Engineer: The target is the lipoprotein-releasing system ATP-binding protein LolD: MSNPTPIVANSLCFSFGNGELQKQILFDICFSVEAGEIVFLTGPSGSGKTTLLTLIGGLRQVQEGELTVLEHSLHQATESELVSLRKQIGFIFQQHNLLPFLTAAQNVELMLEMQGLVSSNEIVSRSAEALAAVGLSDRMRHEPSGLSGGQRQRVAIARALVGNPSLILADEPTAALDSKSGRSIVDLLKKLARERGVPILMVTHDSRVLDIAERIIEMEDGRIKDSSALSKASE

The starting binder is this nanobody, with residues numbered sequentially along the chain: EVQLVESGGGLVQPGRSLTLSCAASGFTFNLYAMGWYRQAPGKQRELVAAILDTATLYADSVKGRFTISRDNAKNSIYLQMNSLRPEDTALYYCAAQEPYQTNDIYWGQGTQVTVSS

A model of the two together, with the target as the first chain:
Amino acid sequence: MSNPTPIVANSLCFSFGNGELQKQILFDICFSVEAGEIVFLTGPSGSGKTTLLTLIGGLRQVQEGELTVLEHSLHQATESELVSLRKQIGFIFQQHNLLPFLTAAQNVELMLEMQGLVSSNEIVSRSAEALAAVGLSDRMRHEPSGLSGGQRQRVAIARALVGNPSLILADEPTAALDSKSGRSIVDLLKKLARERGVPILMVTHDSRVLDIAERIIEMEDGRIKDSSALSKASE
Amino acid sequence: EVQLVESGGGLVQPGRSLTLSCAASGFTFNLYAMGWYRQAPGKQRELVAAILDTATLYADSVKGRFTISRDNAKNSIYLQMNSLRPEDTALYYCAAQEPYQTNDIYWGQGTQVTVSS
């Protein structure tokens, strides 16, 4: 009994702007991510990687083509459907995107509050457990300004995982970290996601962590490059 | 252009109530974490309340007295402040941060709340 395919894109296209200012960013994107799979999305700056990730995460509306994420068809998805989808996704970003005036614990707790599935006491205990899992039990009451870059990303991992997500989306999670910290973060994320069978799609150009991926998808100029030329297909 | 405009501040007596409003424009409101922050003279700016989607958080000092809410149709957040105390006297700021794609934080100019007899 395999889980449904978490991400399937068929002929997905996307443009910014309207009329004469319209600029197409994604062209005929076709790919999938399997349950439990760790996939890296690579390519030069401006290739459309972050745009694609934001579509998959329900942060932007799909315009053309088909995109199914966690059994949600995102073409013409309602705002309510996109909210529901985002509750199932753990997001990790290069700049951590922690709310700067909330403590580490409060940043993690807010995610469980958004889901609305557990009591206030359980929110506190689960958030403490999530921070312990990333080695930050003694920093729970610190605001992001009192944390190192690596510690901020560990809080972001705890935040992403505390809600028991069905998918992890990470956008350049190591780019602001030194080599040792960056590797430690990705190893931690892989370990925690594997324990739960959670697929990961990671945008990165950090060559020092590429060996962690089970599959690498390369993008250029808004298109996926022929995977038979550069990557090990698992299909 | 991102803009946050606070209103509703004023001078009130202890134990009374006040409602602050923050109107937002220039961004996709429903994706932003919004919050109320305050800064008393000689002190650091501190969180009062935050809201993301329907989830809310409050500083311990205001729990049970203050309520944050949002109206997505009006692109606004509100802070209902009940049972005001002299220590609530501060310049109150509205803030917005998009938690998914950027680390940009936008601030309003602030509205003064003064609680004194």

Analyst: All structures and binding effects discussed here are computed predictions, not measurements.

Engineer: Does Tyr100→Leu + Asn103→Asp improve the binder's affinity?

Analyst: No, predicted affinity drops. In the starting CDR3, Tyr100 lies against the target's Leu59, Arg86, Phe91 and Phe93, and Asn103 meets target Gln95. The mutant has no reliable modelled pose, so contacts cannot explain the drop. The starting design remains the current lead.

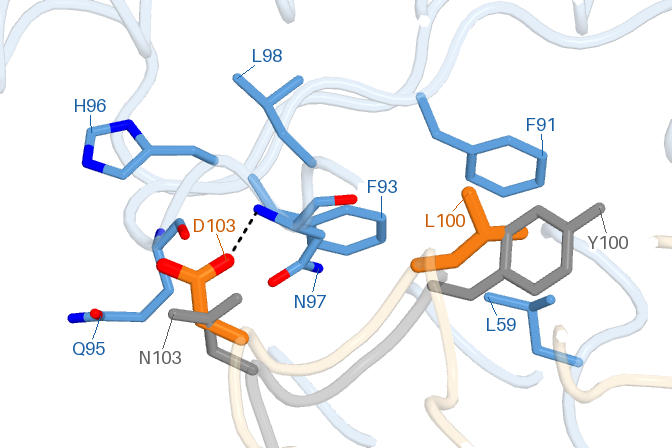
Tyr100→Leu + Asn103→Asp, with old side chains gray, new ones orange and target residues, including Leu59, Phe91, Phe93 and Gln95, blue. In every panel, a dashed line is a polar contact in that particular model; only those that persist from model to model count as bonds in the text.

Engineer: What does Leu52→Met + Gln101→Thr do to binding?

Analyst: Nothing notable; predicted binding holds steady. In CDR2, methionine covers the same hydrophobic pair as leucine, the target's helical Leu110 and Met114. In CDR3, threonine gives up glutamine's hydrogen bond to target Arg60 and only grazes the surface. Neither mutation is kept.

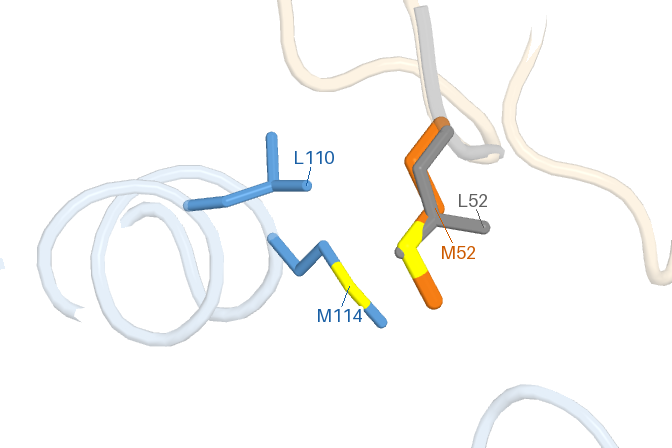
Leu52→Met beside target Leu110 and Met114.

Engineer: Explain what Pro99→Met does to binding.

Analyst: It enhances predicted binding. This CDR3 position keeps its backbone hydrogen bond to target Asn97 and gains contact with Leu99 in the same target loop. The longer, flexible side chain probably buries more hydrophobic surface. This mutant becomes the current lead.

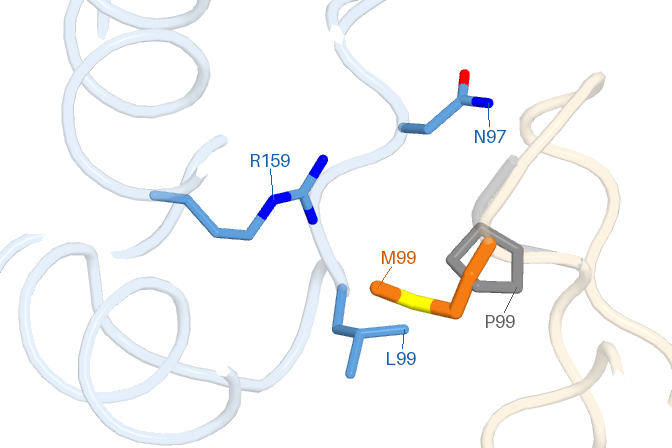
Pro99→Met with target Asn97, Leu99 and Arg159.

Engineer: Is Leu57→Ile + Glu98→Gly better, worse or the same as the current lead?

Analyst: Better, by prediction. In CDR2, isoleucine retains leucine's contacts with target Leu102 and Leu110 but drops Gln106. In CDR3, Glu98 has no stable partner, whereas glycine brushes target Asn97, which binder Asn103 now also reaches. Glycine may let the loop settle differently, but the two effects cannot be separated. Both mutations carry forward.

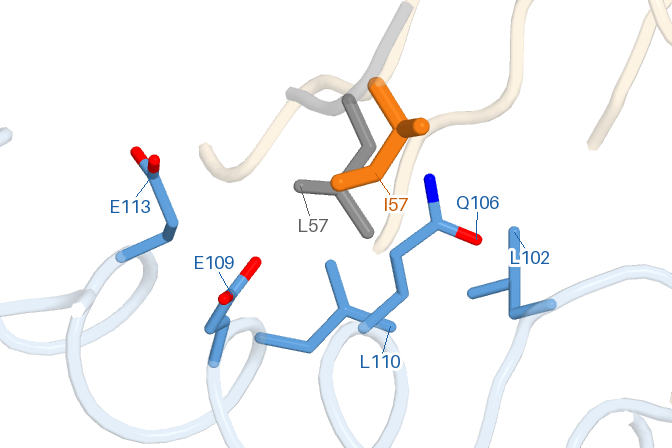
Leu57→Ile near target Leu102, Gln106 and Leu110.

Engineer: Does Thr54→Met + Asn103→Lys change how well the binder holds on?

Analyst: Yes, the predicted hold is reduced. Thr54 in CDR2 skims target Glu113 and Met114, while methionine finds no lasting contact. Lysine keeps target Gln95 but loses Asn97, and binder Gln101 parts from the target's own Thr54. The longer side chains seem to fit less well, and neither is kept.

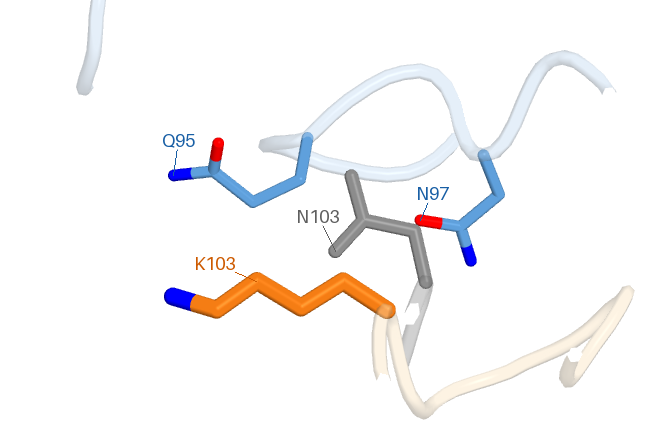
Asn103→Lys with target Gln95 and Asn97.

Engineer: Ala33→Ile + Ile57→Gln: keep or toss?

Analyst: Toss; computed binding worsens. Position 33 in CDR1 touches target Leu99 with either side chain. Gln57 keeps target Leu110 but loses Leu102, and binder Met99 no longer rests on target Leu99. A polar amide may suit those leucines poorly, or the bulkier Ile33 may crowd its neighbors.

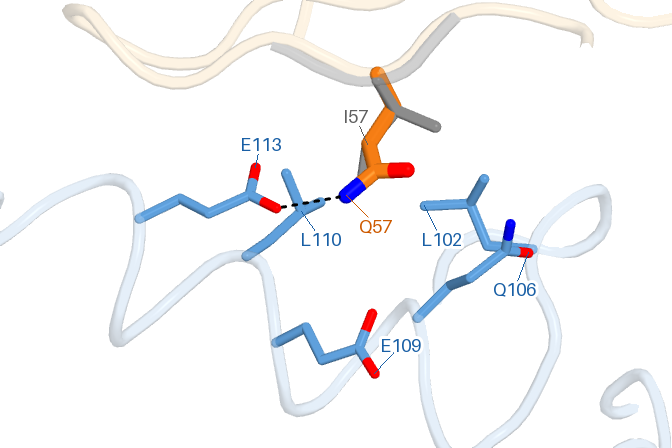
Ile57→Gln near target Leu102, Gln106 and Leu110.

Engineer: Does Leu52→Tyr + Asp53→Ile improve affinity?

Analyst: No, modelled affinity drops. Tyrosine retains target Leu110 but not Met114. Isoleucine still touches Met114 but, being uncharged, cannot form aspartate's salt bridge with target Lys87. Binder Met99 also loses target Leu99. Any of these losses could contribute, and the current lead stands.

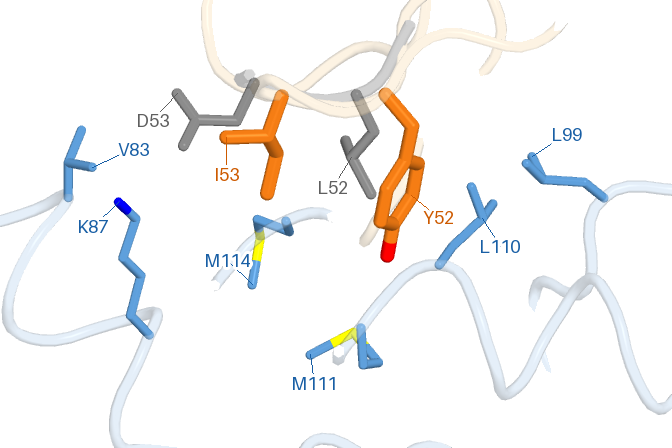
Leu52→Tyr + Asp53→Ile among target Lys87, Leu99, Leu110 and Met114.

Engineer: What does Asn30→Thr + Gln97→His do to binding?

Analyst: It strengthens predicted binding. In CDR1, threonine preserves the hydrogen bond to target Glu79, adds one to Arg86, and nestles against Glu79 and Val83. Its hydroxyl and methyl groups plausibly suit this partly charged, partly hydrophobic helix. In CDR3, histidine trades target Leu99 and Pro100 for Phe101, while binder Met99 loses its backbone bond to target Asn97. The gain belongs to the pair, and both join the current lead.

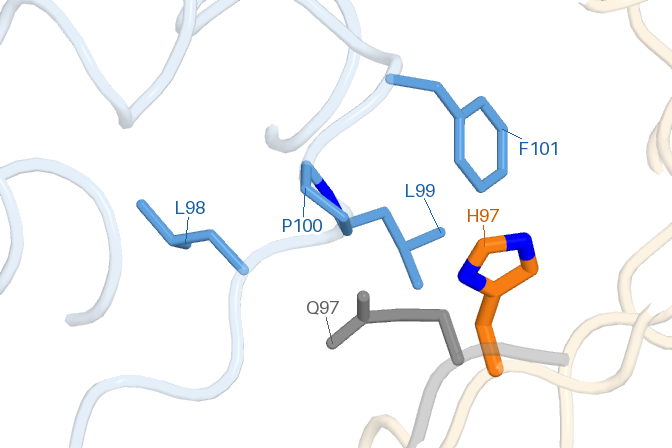
Gln97→His beside target Leu99, Pro100 and Phe101.

Engineer: Explain what Leu31→Glu + Gln101→Phe does to binding.

Analyst: It severely impairs predicted binding. Leu31 in CDR1 lies against target Leu59 and Arg86; glutamate keeps Leu59 and forms a salt bridge with Arg60. Gln101 touches target Thr54, whereas phenylalanine also reaches Thr50, Leu53, Leu59, Phe91, Phe93 and Asp171. Binder Asp53 and Met99 gain interactions too, but binder Thr30 loses its grip on target Glu79 and Val83. That loss may matter, though the contacts do not readily explain so large a fall. Neither mutation is kept.

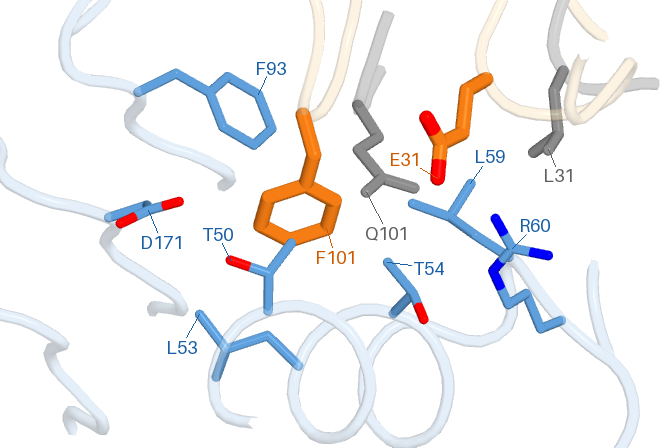
Leu31→Glu + Gln101→Phe amid target Thr54, Leu59, Arg60, Phe93 and Asp171.

Engineer: Is Thr28→Asn better, worse or the same as the current lead?

Analyst: About the same, as computed. Threonine only grazes target Glu79, and asparagine grazes Glu79 and Leu59, suggesting that this CDR1 position sits at the rim. Thr28 stays.

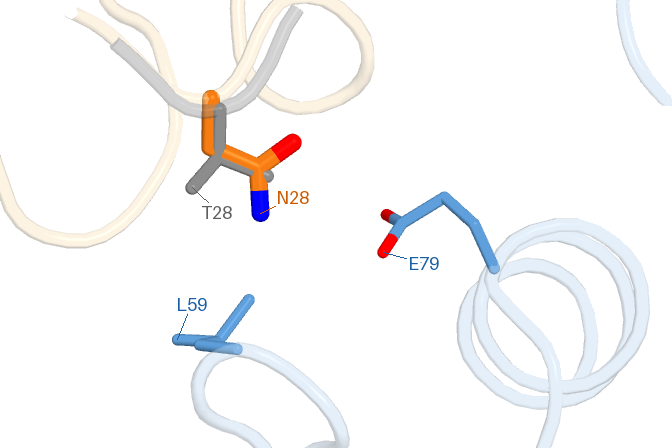
Thr28→Asn with target Leu59 and Glu79.

Engineer: Does Tyr100→Thr + Gln101→Asn change how well the binder holds on?

Analyst: Yes, the predicted hold is greatly reduced. Threonine keeps the backbone hydrogen bond to target Asn97 but loses tyrosine's packing against Leu59, Arg86, Phe91 and Phe93. Position 101 shifts from target Thr54 to Phe93. Removing the ring from that largely hydrophobic patch is a likely cause, although asparagine may contribute. The current lead stands.

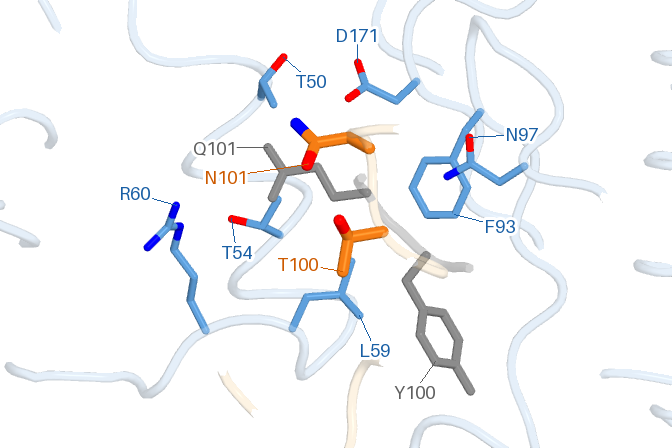
Tyr100→Thr + Gln101→Asn near target Thr54, Leu59, Phe93 and Asn97.

Engineer: Thr102→Ser: keep or toss?

Analyst: Either; predicted binding is essentially unaffected. Both residues make only glancing contact with target Asn97, so the methyl group at this CDR3 position appears dispensable. The current lead retains threonine.

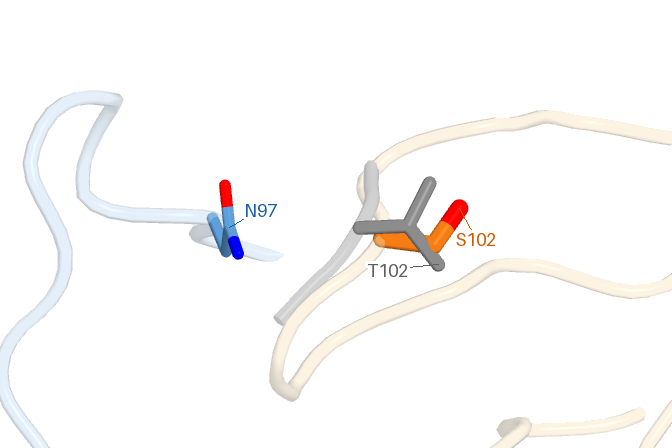
Thr102→Ser beside target Asn97.

Engineer: Does Thr28→Val + Tyr100→Leu improve affinity?

Analyst: No, it is expected to drop. Valine, like threonine, merely brushes target Glu79. Leucine keeps target Leu59, Phe91, Phe93 and the backbone bond to Asn97, but misses Arg86. Binder Gln101 gains target Phe93, while binder Asn103 loses target Asn97. Leucine probably replaces the ring only partly, and neither mutation is kept.

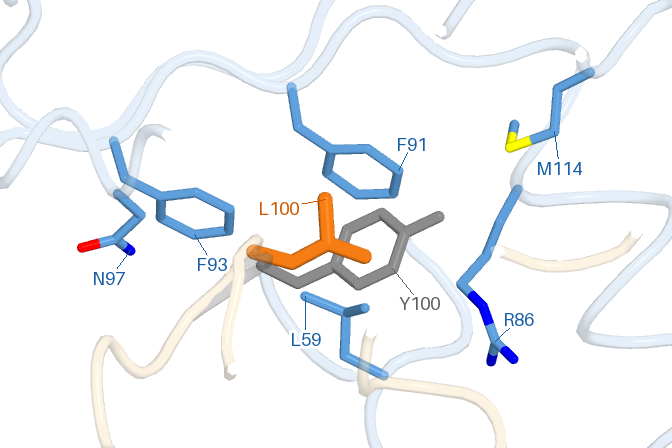
Tyr100→Leu among target Leu59, Arg86, Phe91 and Phe93.

Engineer: What does Tyr100→Val do to binding?

Analyst: It sharply weakens predicted binding. Valine touches target Leu59 and Phe93 but loses Arg86, Phe91 and the backbone bond to Asn97. This mutation stands alone, so it isolates the position: a short, branched side chain apparently cannot span the patch. Tyr100 stays.

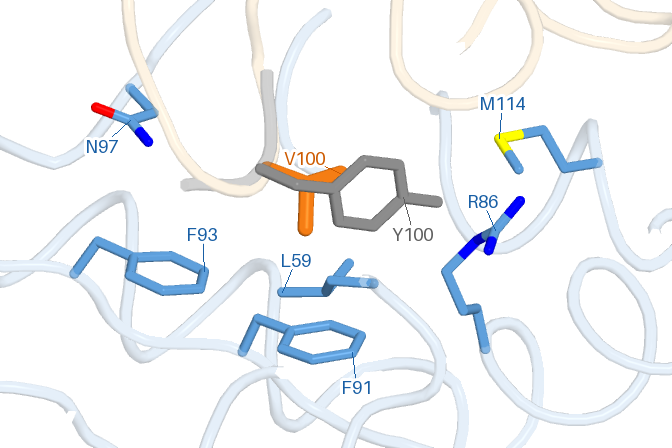
Tyr100→Val among target Leu59, Arg86, Phe91, Phe93 and Asn97.

Engineer: Which design is best overall?

Analyst: The one carrying Asn30→Thr + Leu57→Ile + Gln97→His + Glu98→Gly + Pro99→Met, predicted to bind far better than the start: EVQLVESGGGLVQPGRSLTLSCAASGFTFTLYAMGWYRQAPGKQRELVAAILDTATIYADSVKGRFTISRDNAKNSIYLQMNSLRPEDTALYYCAAHGMYQTNDIYWGQGTQVTVSS

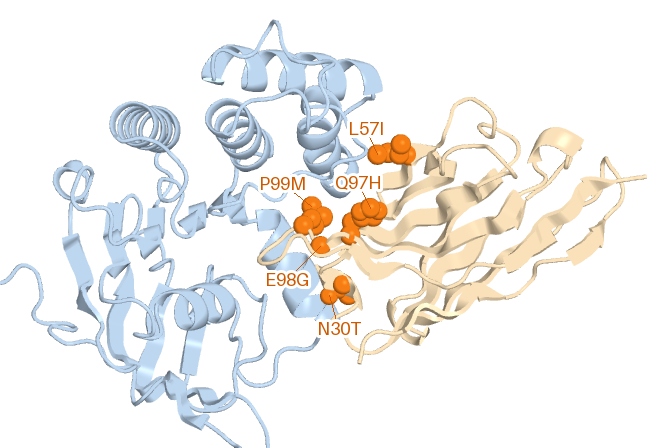
The final complex, with the target pale blue, the binder pale orange and side chains that differ from the start as orange spheres.

Engineer: What does this target want from a binder?

Analyst: The predictions favor a large aromatic residue, Tyr100, across the target's Leu59, Arg86 and strand residues Phe91 and Phe93. In CDR2, they favor aliphatic Leu52 and Ile57 against target Leu110, Met114 and Leu102, with acidic Asp53 opposite target Lys87. In CDR1, small, polar Thr30 bonds to target Glu79 and Arg86, and hydrophobic Leu31 covers target Leu59. In CDR3, His97 meets target Phe101 and Asn103 meets target Asn97. Binder Met99 helps when introduced, although its contacts do not persist in the final model.

The predictions disfavor shrinking binder Tyr100. From paired mutations only, they also caution against charge at binder positions 31 or 103, a polar residue at 57, loss of the acid at 53, and added bulk at 33, 52, 54 or 101. More contacts alone do not ensure better predicted binding.